The target is a short-chain dehydrogenase/reductase (SDR) from Aspergillus subgenus Circumdati, and the sequence used may be just one domain of it. The site is a largely hydrophobic helical face, together with nearby loops and strands. The binder is a 93-residue minibinder built mainly from strands.

Target sequence: MSFPYKHFLLIGATSGIGKAMADRLIESGAKVTAVGRRQDRLDEFVRQHGEDKASAMNFDISKTEQAPQFARDVFAKYPDIDCVQRQHNLTSQETFKLDEFLNEVHVDFTSLVALAHAFLPYLKAKTEPVGFIL

Starting binder: DKKTFDEDTDVGKAKETAEQRGDEMFVKAKAEVYLDDDNKKDKLEIKFDLYKDSKGKVEIKGTAKLFDEDGKEIASRDAKSDEYSPIFFLQNN

In silico complex, binder last:
């Protein structure tokens, strides 16, 4: 797995698949800024990898109205972020009821729209190759 | 056994249409995400087809397309369920 990106913002990075992805990105030579709600897990991520490779920002992605301000804060602090990635789990949905399945898809899709609206303009303004991975 | 969500907002449009046939479920989802307050041509377009089989396994196929301020497509990417990470890589210039 080879990426041209230097600094990832990884949303959902502090547990499970997101944590494993963050670890692999750092092992591949990238910097990672982890985003999540659990400050203790964010602190451990930074301690594990060191401040030259890892940083963290606390944010609750369910608060979609705050996503534009969060994007501003992210790029003010880490202007070299060239890839934004979010972990999702649609392929692991357990419901067998159509209404429940559609609602879970809708919630995930709405979050994707809000994050793209808030973050993608900053990435498009860069002159280097950029990534947006959802 | 067919259901639709349809939203049109200042930040974008989203539509999901779901159908159940027996123990199988199908969802078509599409969104347009506006990247500029005043220019709806400057957008990201996302489409997914989701299939859930009778055992609960979900498969996803999708596309993402990025447009510039003149409405020209400048990037496109296809995705499958087992390609979790890269919906697309944007090359700016």
């Amino acid at each position: 797995m080879s990426f041209p990106y230097k600094h990832f913002l990884l949303i959902g990075a502090t547990s499970g698949i997101g944590k494993a992805m963050a670890d692999r990105l750092i092992e591949s030579g990238a910097k990672v800024t982890a985003v999540g709600r659990r400050q203790d897990r964010l602190d451990e991520f930074v301690r594990q990898h060191g401040e030259d490779k890892a940083s963290a920002m606390n944010f609750d992605i369910s608060k979609t109205e705050q996503a534009p301000q969060f994007a501003r804060d992210v790029f003010a602090k880490y202007p070299d972020i060239d890839c934004v990635q979010r972990q999702h789990n649609l392929t692991s949905q357990e419901t067998f009821k159509l209404d429940e399945f559609l609602n879970e898809v809708h919630v995930d899709f709405t979050s994707l729209v809000a994050l793209a609206h808030a973050f993608l303009p900053y990435l498009k303004a860069k002159t280097e190759p950029v990534g947006f991975i959802l | 056994d067919k259901k639709t969500f349809d939203e049109d907002t200042d930040v974008g449009k989203a539509k999901e249409t779901a159908e159940q046939r027996g123990d199988e479920m199908f969802v078509k989802a599409k969104a347009e995400v506006y990247l500029d307050d005043d220019n709806k041509k400057d957008k990201l377009e996302i489409k997914f087809d989701l299939y859930k089989d009778s055992k609960g396994k979900v498969e996803i196929k999708g596309t993402a397309k990025l447009f510039d301020e003149d409405g020209k497509e400048i990037a496109s990417r296809d995705a499958k369920s087992d390609e979790y990470s890269p919906i697309f890589f944007l090359q700016n210039n």

All structures and effects described here come from prediction, and real binding may differ.

At the start, the binder's strands lie across the target's helical surface from Leu98 to Lys124. Each variant is made from the running best, initially the starting design, and compared with it. Mutations are always in the binder.

## Positions 3 and 35

With Lys3 to Tyr and Leu35 to Ser, is predicted binding stronger or weaker? Weaker. On the first strand, Tyr3 rests against the target's Leu102 but gives up lysine's salt bridge to target Asp99. In a loop, Ser35 still reaches the target's Leu120 but loses leucine's contacts with target Pro121 and Lys124. Either the lost charge pair or the smaller hydrophobic surface could be responsible.

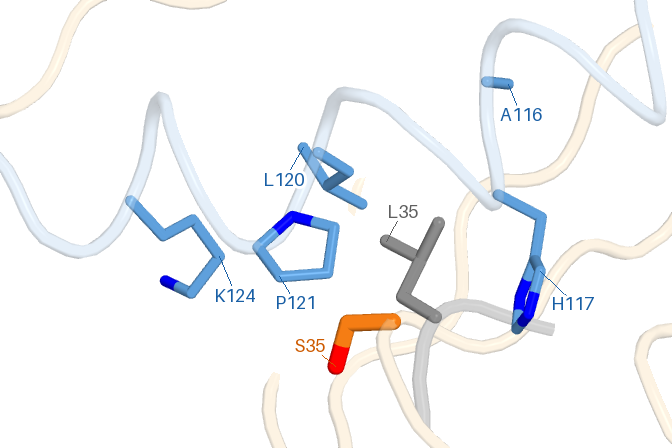
Leu35 to Ser beside the target's Leu120, Pro121 and Lys124, with the old side chain gray, the new one orange and target residues blue. These views use one predicted model apiece and draw its polar contacts as dashes; the discussion ignores those that don't recur across predictions.

## Positions 16 and 20

What is the expected effect of Glu16 to Lys and Gln20 to Leu? Binding is expected to diminish. Both lie on the second strand. Lys16 keeps a hydrogen bond to the target's His106 but loses glutamate's packing against target Leu102 and Phe109. Leu20 touches the target's Leu98 as glutamine does, so the extra hydrophobicity finds no new partner.

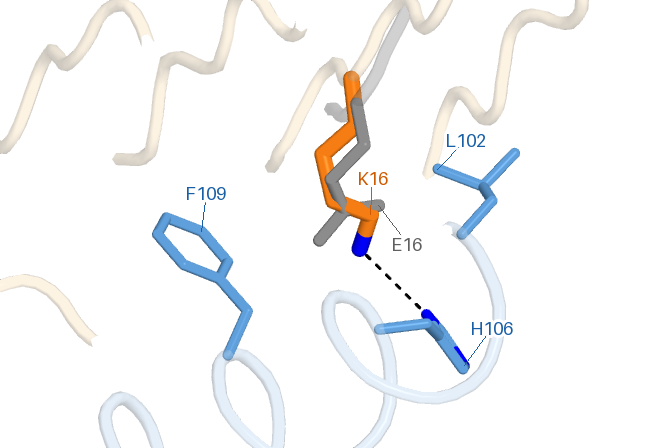
Glu16 to Lys near the target's Leu102, His106 and Phe109.

## Positions 16 and 92

Is the variant with Glu16 to Thr and Asn92 to His predicted to bind better, worse or the same? About the same. The shorter Thr16 retains the target's Leu102 but loses target His106 and Phe109. On the last strand, Asn92 only grazes the target's Pro129, whereas His92 settles against target Lys124. The changes may offset each other, or neither may matter much.

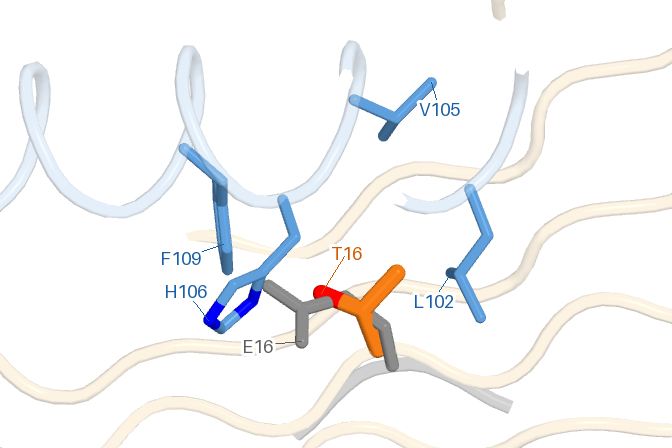
Glu16 to Thr with the target's Leu102, Val105, His106 and Phe109.

## Positions 7 and 16

How do Glu7 to Ser and Glu16 to Thr affect the computed favourability of binding? It is essentially unaffected. Ser7, on the first strand, loses glutamate's hydrogen bond to the target's His106. Thr16 this time bonds to that histidine and touches target Leu102, though it misses Phe109. Neither glutamate seems essential.

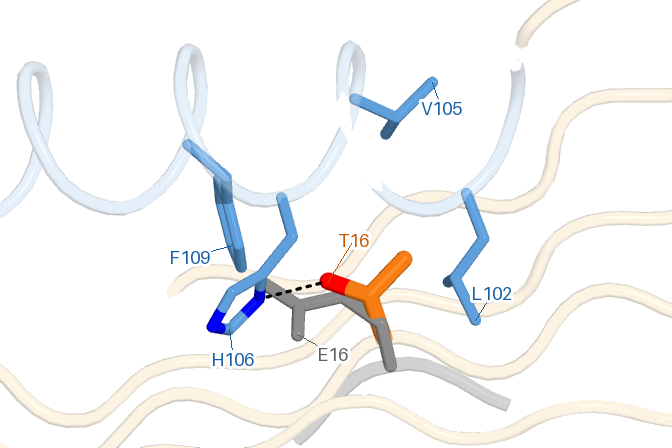
Glu16 to Thr beside the target's Leu102, His106 and Phe109.

## Positions 52 and 85

Could Lys52 to Gln and Ser85 to Gly boost predicted affinity? No, they likely reduce it. On the fourth strand, Lys52 lies against the target's Phe101 and hydrogen bonds to the backbone of target Thr95. Gln52 bonds to the target's Gln93 backbone instead and leaves the ring. Loop residue 85 goes from brushing target Leu134 to no stable contact. Losing lysine's long hydrocarbon stem may hurt, as may the flexibility glycine adds.

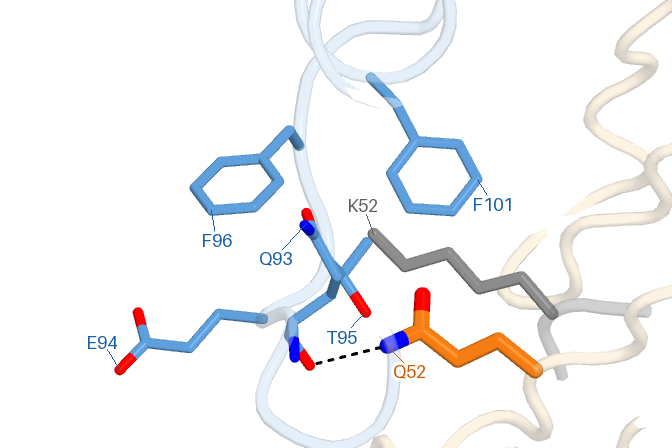
Lys52 to Gln near the target's Gln93, Thr95 and Phe101.

## Positions 1 and 85

Do Asp1 to Phe and Ser85 to Leu make modelled binding stronger or weaker? Neither; it is about equal. Phe1, at the binder's tip, lies against the target's Leu98, which aspartate only skims. Leu85 remains at the fringe of target His88 and Leu134. Hydrophobic groups at these edges probably bury too little surface to help.

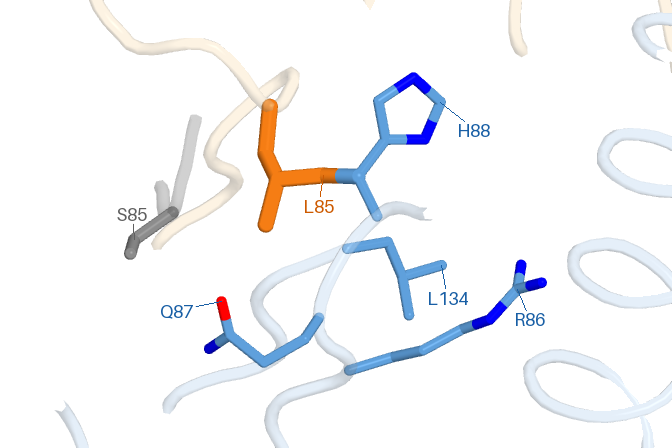
Ser85 to Leu near the target's His88 and Leu134, with the old binder superimposed on the new pose.

## Positions 16 and 20 again

What should we expect from Glu16 to Ser and Gln20 to Glu? Binding is expected to diminish. Ser16 loses the target's His106 and Phe109 and scarcely reaches Leu102. Glu20 keeps the contact with target Leu98 but puts a charge beside it. Since threonine is tolerated at 16, serine may simply be too small. However, both weaker variants at 16 also replace Gln20, which could be the real cause.

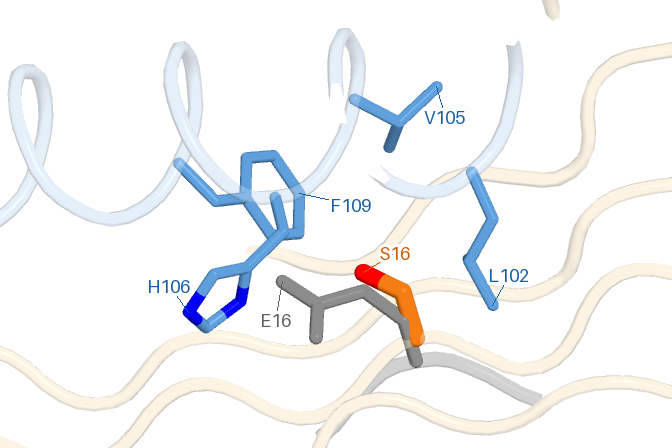
Glu16 to Ser with the target's Leu102, His106 and Phe109.

## Positions 19 and 34

Against the running best, is the variant with Glu19 to Trp and Tyr34 to Gln predicted to be better, worse or the same? About the same. Residue 19, on the second strand, hardly meets the target's Leu98 with either side chain. Residue 34, on the third, hydrogen bonds to target His117 through its own backbone, which glutamine does just as tyrosine does.

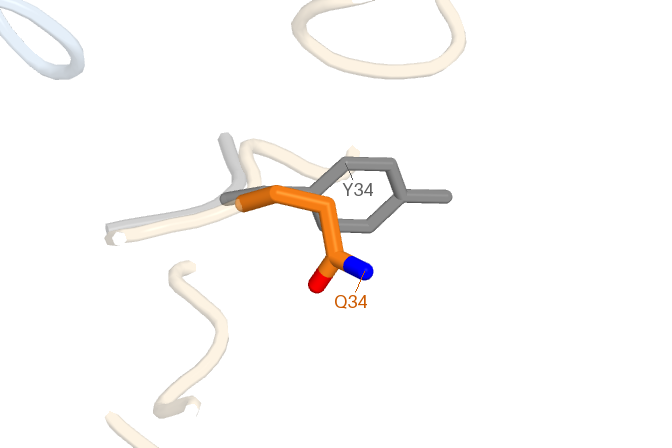
Tyr34 to Gln, with no target residue near enough to be drawn.

## Positions 31 and 90

What happens to the computed favourability of binding with Ala31 to Arg and Leu90 to Phe? It goes down. On the third strand, Arg31 keeps alanine's contact with the target's Phe109 and adds target Val113, bringing bulk and charge to a nonpolar patch. On the last strand, Phe90 loses leucine's packing and backbone pairing with target Val130. The binder's Glu16 also lets go of target His106. Either mutation could explain the decline.

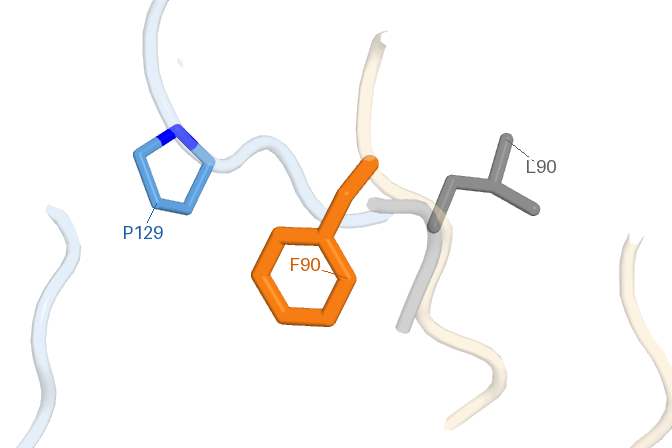
Leu90 to Phe near the target's Pro129, with the old binder superimposed on the new pose.

## Positions 44 and 58

Could Leu44 to Ile and Val58 to Ile raise predicted affinity? No, it likely stays level. Ile44, on the fourth strand, meets the target's Leu120 as leucine does. Ile58, on the fifth, keeps target Phe101 and exchanges target Thr91 for the neighbouring Leu90. These conservative swaps preserve the hydrophobic character of both spots.

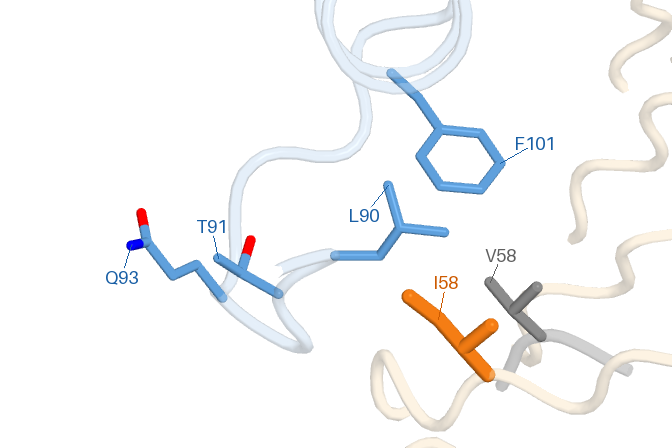
Val58 to Ile among the target's Leu90, Thr91 and Phe101.

## Positions 44 and 86

Is predicted binding stronger or weaker with Leu44 to Tyr and Pro86 to Leu? Neither; it is about equal. Tyr44 extends beyond the target's Leu120 to its Ala116 and Phe132. Loop residue 86 stays marginal, brushing target Ile133 as proline and target Leu112 and Leu134 as leucine. There is room for a ring at 44, but the wider contact brings no evident gain.

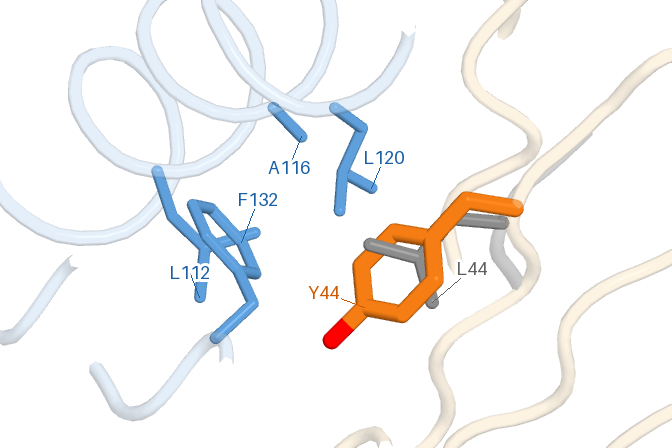
Leu44 to Tyr with the target's Ala116, Leu120 and Phe132.

## Positions 1 and 11

What is the expected effect of Asp1 to Ser and Val11 to Phe? They are expected to enhance binding, and this variant becomes the running best. Ser1, like aspartate, only skims the target's Leu98. In a loop, Val11 contacts just the target's His117, while Phe11 also spreads over target Thr64, Pro68 and Ala114. A ring covering this additional surface is the likelier explanation, although the mutations are not tested separately.

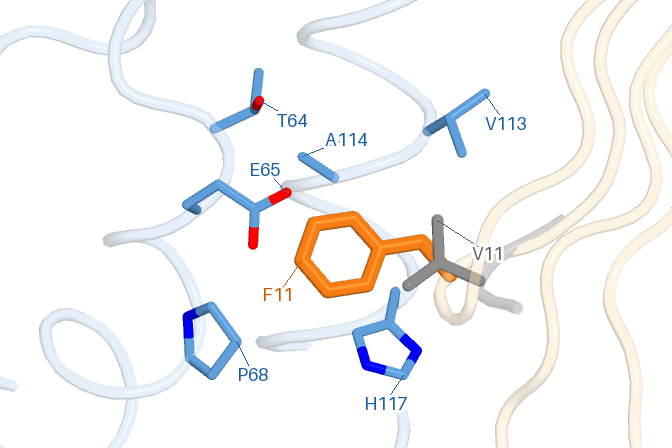
Val11 to Phe among the target's Thr64, Pro68, Ala114 and His117.

## Positions 3 and 31

With Lys3 to Tyr and Ala31 to Val, is modelled binding better, worse or the same? Much worse. Tyr3 lies against the target's Leu98 and Leu102, again without the salt bridge to target Asp99, and the binder's Phe5 again loses target Leu102. Val31 touches only the target's Phe109, as alanine does. Tyrosine may displace its neighbour, and position 31 may have little spare room, but neither effect is isolated.

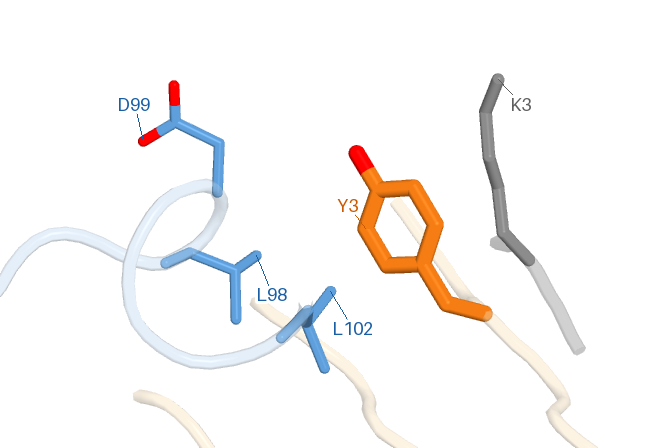
Lys3 to Tyr beside the target's Leu98, Asp99 and Leu102.

## Positions 88 and 90

How is the computed favourability of binding affected by Phe88 to Thr and Leu90 to Tyr? It goes up, so both mutations join the running best. On the last strand, Thr88 trades phenylalanine's contacts with the target's Phe132 and Leu134 for target Ile133. Leu90 is only loosely engaged in the preceding design, whereas Tyr90 nestles against the target's Leu120, Lys124 and Val130.

The binder's Phe89 and Tyr90 also form backbone hydrogen bonds with target Phe132, suggesting that the strands pair more closely. A ring at 90 is no guarantee, since the earlier Phe90 variant loses contact there. Tyrosine's hydroxyl or the accompanying mutations could make the difference.

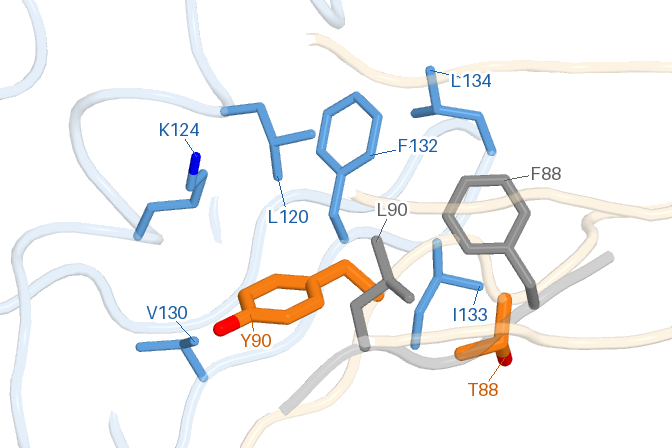
Leu90 to Tyr and Phe88 to Thr with the target's Leu120, Lys124, Val130, Phe132 and Ile133.

## Positions 35 and 84

Could Leu35 to Ser and Tyr84 to Trp boost predicted affinity? No, they likely reduce it sharply. Ser35 again keeps the target's Leu120 and loses Pro121. In another loop, Tyr84 grazes target His88, while Trp84 lies against target Ile133. The binder shifts on the target, and its Leu66 and Phe67 lose target Lys124. A weakened hold at 35 or the bulkier ring could cause the move.

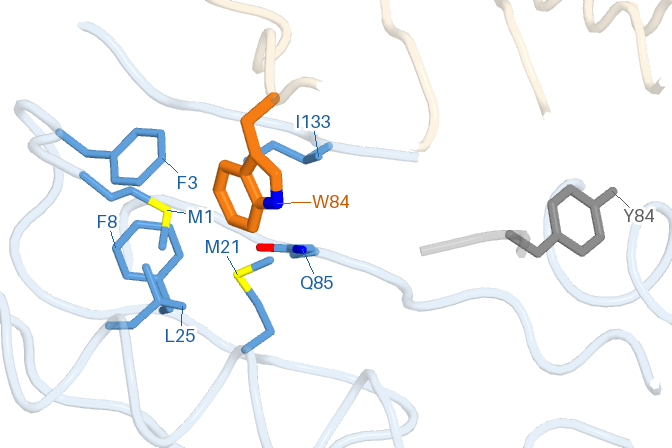
Tyr84 to Trp near the target's Met1, Phe3 and Ile133, with the old binder superimposed on the new pose.

## Positions 85 and 87

Do Ser85 to Pro and Ile87 to Pro make predicted binding stronger or weaker? Weaker. Pro85 touches the target's Met1, where serine has no lasting partner. On the last strand, Pro87 loses isoleucine's backbone pairing with target Leu134. Proline has no backbone NH to donate and fits poorly within strands, so it plausibly disrupts this edge.

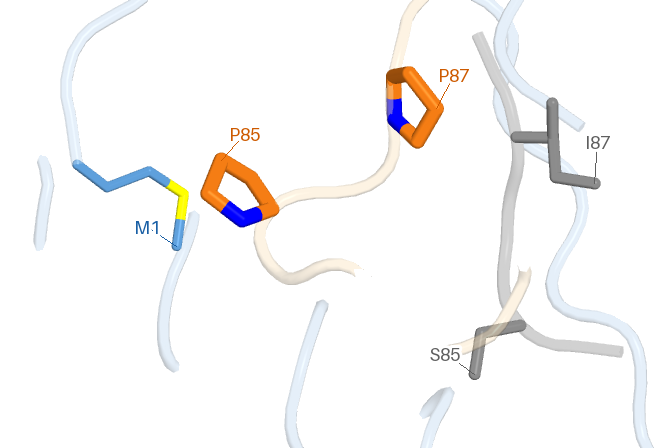
Ile87 to Pro and Ser85 to Pro with the target's Met1, the old binder superimposed on the new pose.

## Positions 48 and 83

What is expected of Phe48 to Leu and Glu83 to Asn? They are expected to enhance binding, and both are carried forward. On the fourth strand, Leu48 fits against the target's Phe109, which phenylalanine only grazes in the preceding design. Loop residue Glu83 hardly reaches target Leu90, but Asn83 pairs backbone to backbone with it, and its amide bonds to the backbone of target Leu90 and Thr91. Closer packing and the new hydrogen bonds may both contribute.

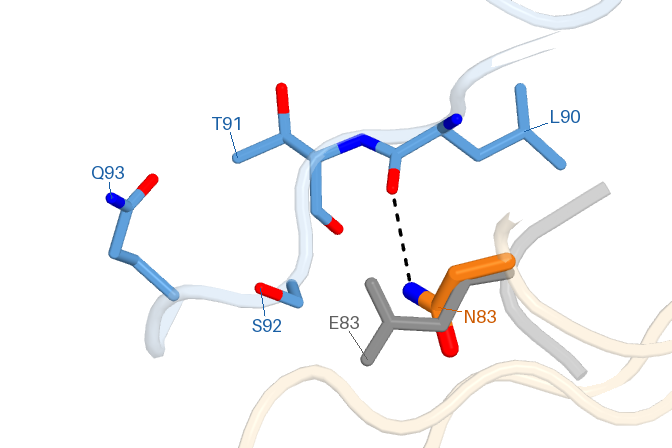
Glu83 to Asn beside the target's Leu90 and Thr91.

## Positions 35 and 87

Is the variant with Leu35 to Asp and Ile87 to Pro predicted to bind better, worse or the same? Much worse. Asp35 gains a salt bridge to the target's Lys124 but abandons target Leu120 and Pro121. Pro87 loses both the contact with target His88 and the backbone pairing with target Leu134. The charge pair apparently cannot make up for these combined losses.

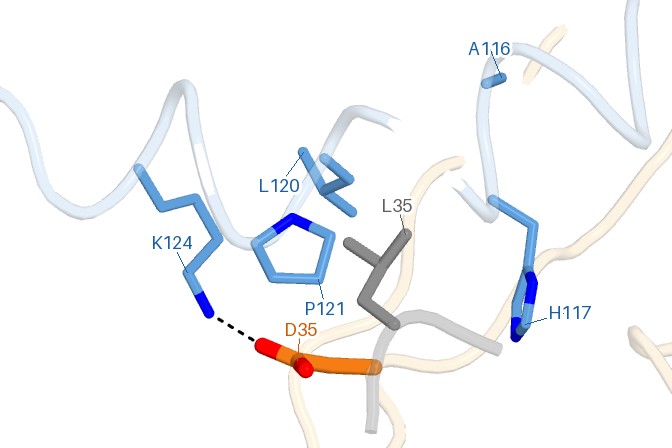
Leu35 to Asp near the target's Leu120, Pro121 and Lys124.

## Positions 14 and 46

How do Ala14 to Ile and Ile46 to Leu affect the computed favourability of binding? It goes down. On the second strand, Ala14 just brushes the target's Phe109, while Ile14 presses against it and target Thr110 and Val113. On the fourth, Leu46 keeps Phe109 but loses target Leu112. The binder's Phe11 also slips off target Pro68, so added bulk at 14 may disturb a neighbouring fit.

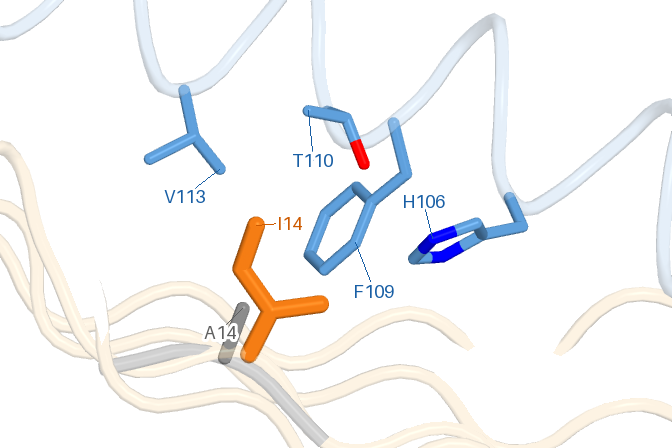
Ala14 to Ile with the target's Phe109, Thr110 and Val113.

## The resulting design

The best design overall carries Asp1 to Ser, Val11 to Phe, Phe48 to Leu, Glu83 to Asn, Phe88 to Thr and Leu90 to Tyr. It is predicted to bind far better than the start, and its interface is modelled with confidence.

Final binder: SKKTFDEDTDFGKAKETAEQRGDEMFVKAKAEVYLDDDNKKDKLEIKLDLYKDSKGKVEIKGTAKLFDEDGKEIASRDAKSDNYSPITFYQNN

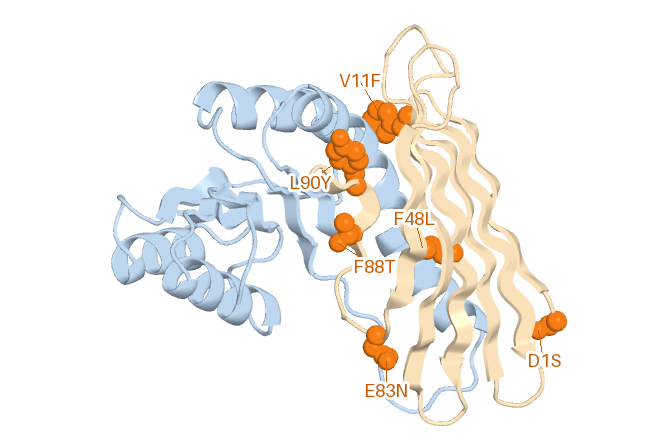
The whole final complex, with the target pale blue, the binder pale orange and side chains that differ from the start as orange spheres.

## What this target wants from a binder

The predictions favor a closely fitted hydrophobic face over the target's Leu98, Phe101, Leu102, Phe109 and Leu120. The binder supplies this with Phe5, Met25 and Val27, with small alanines at 29 and 31, and with aliphatic side chains at 35, 46 and 48. Position 44 accepts leucine, isoleucine or tyrosine. Binder position 16 meets the target's His106 and tolerates glutamate or threonine.

Around that core, they favor phenylalanine at binder position 11, reaching the target's Pro68 and Ala114, and tyrosine at 90, against the target's Leu120, Lys124 and Val130, together with threonine at 88. They also favor backbone hydrogen bonding, from the binder's last strand to target residues 130 to 134 and from its Asn83 to target Leu90 and Thr91.

Mutations come in pairs, so individual blame is uncertain. Still, the predictions consistently disfavor binder variants with serine or aspartate at 35, proline at 87, tyrosine at 3, larger residues at 31 or a replacement for Gln20. Extra bulk at fringe positions such as 1 and 19 brings no predicted benefit.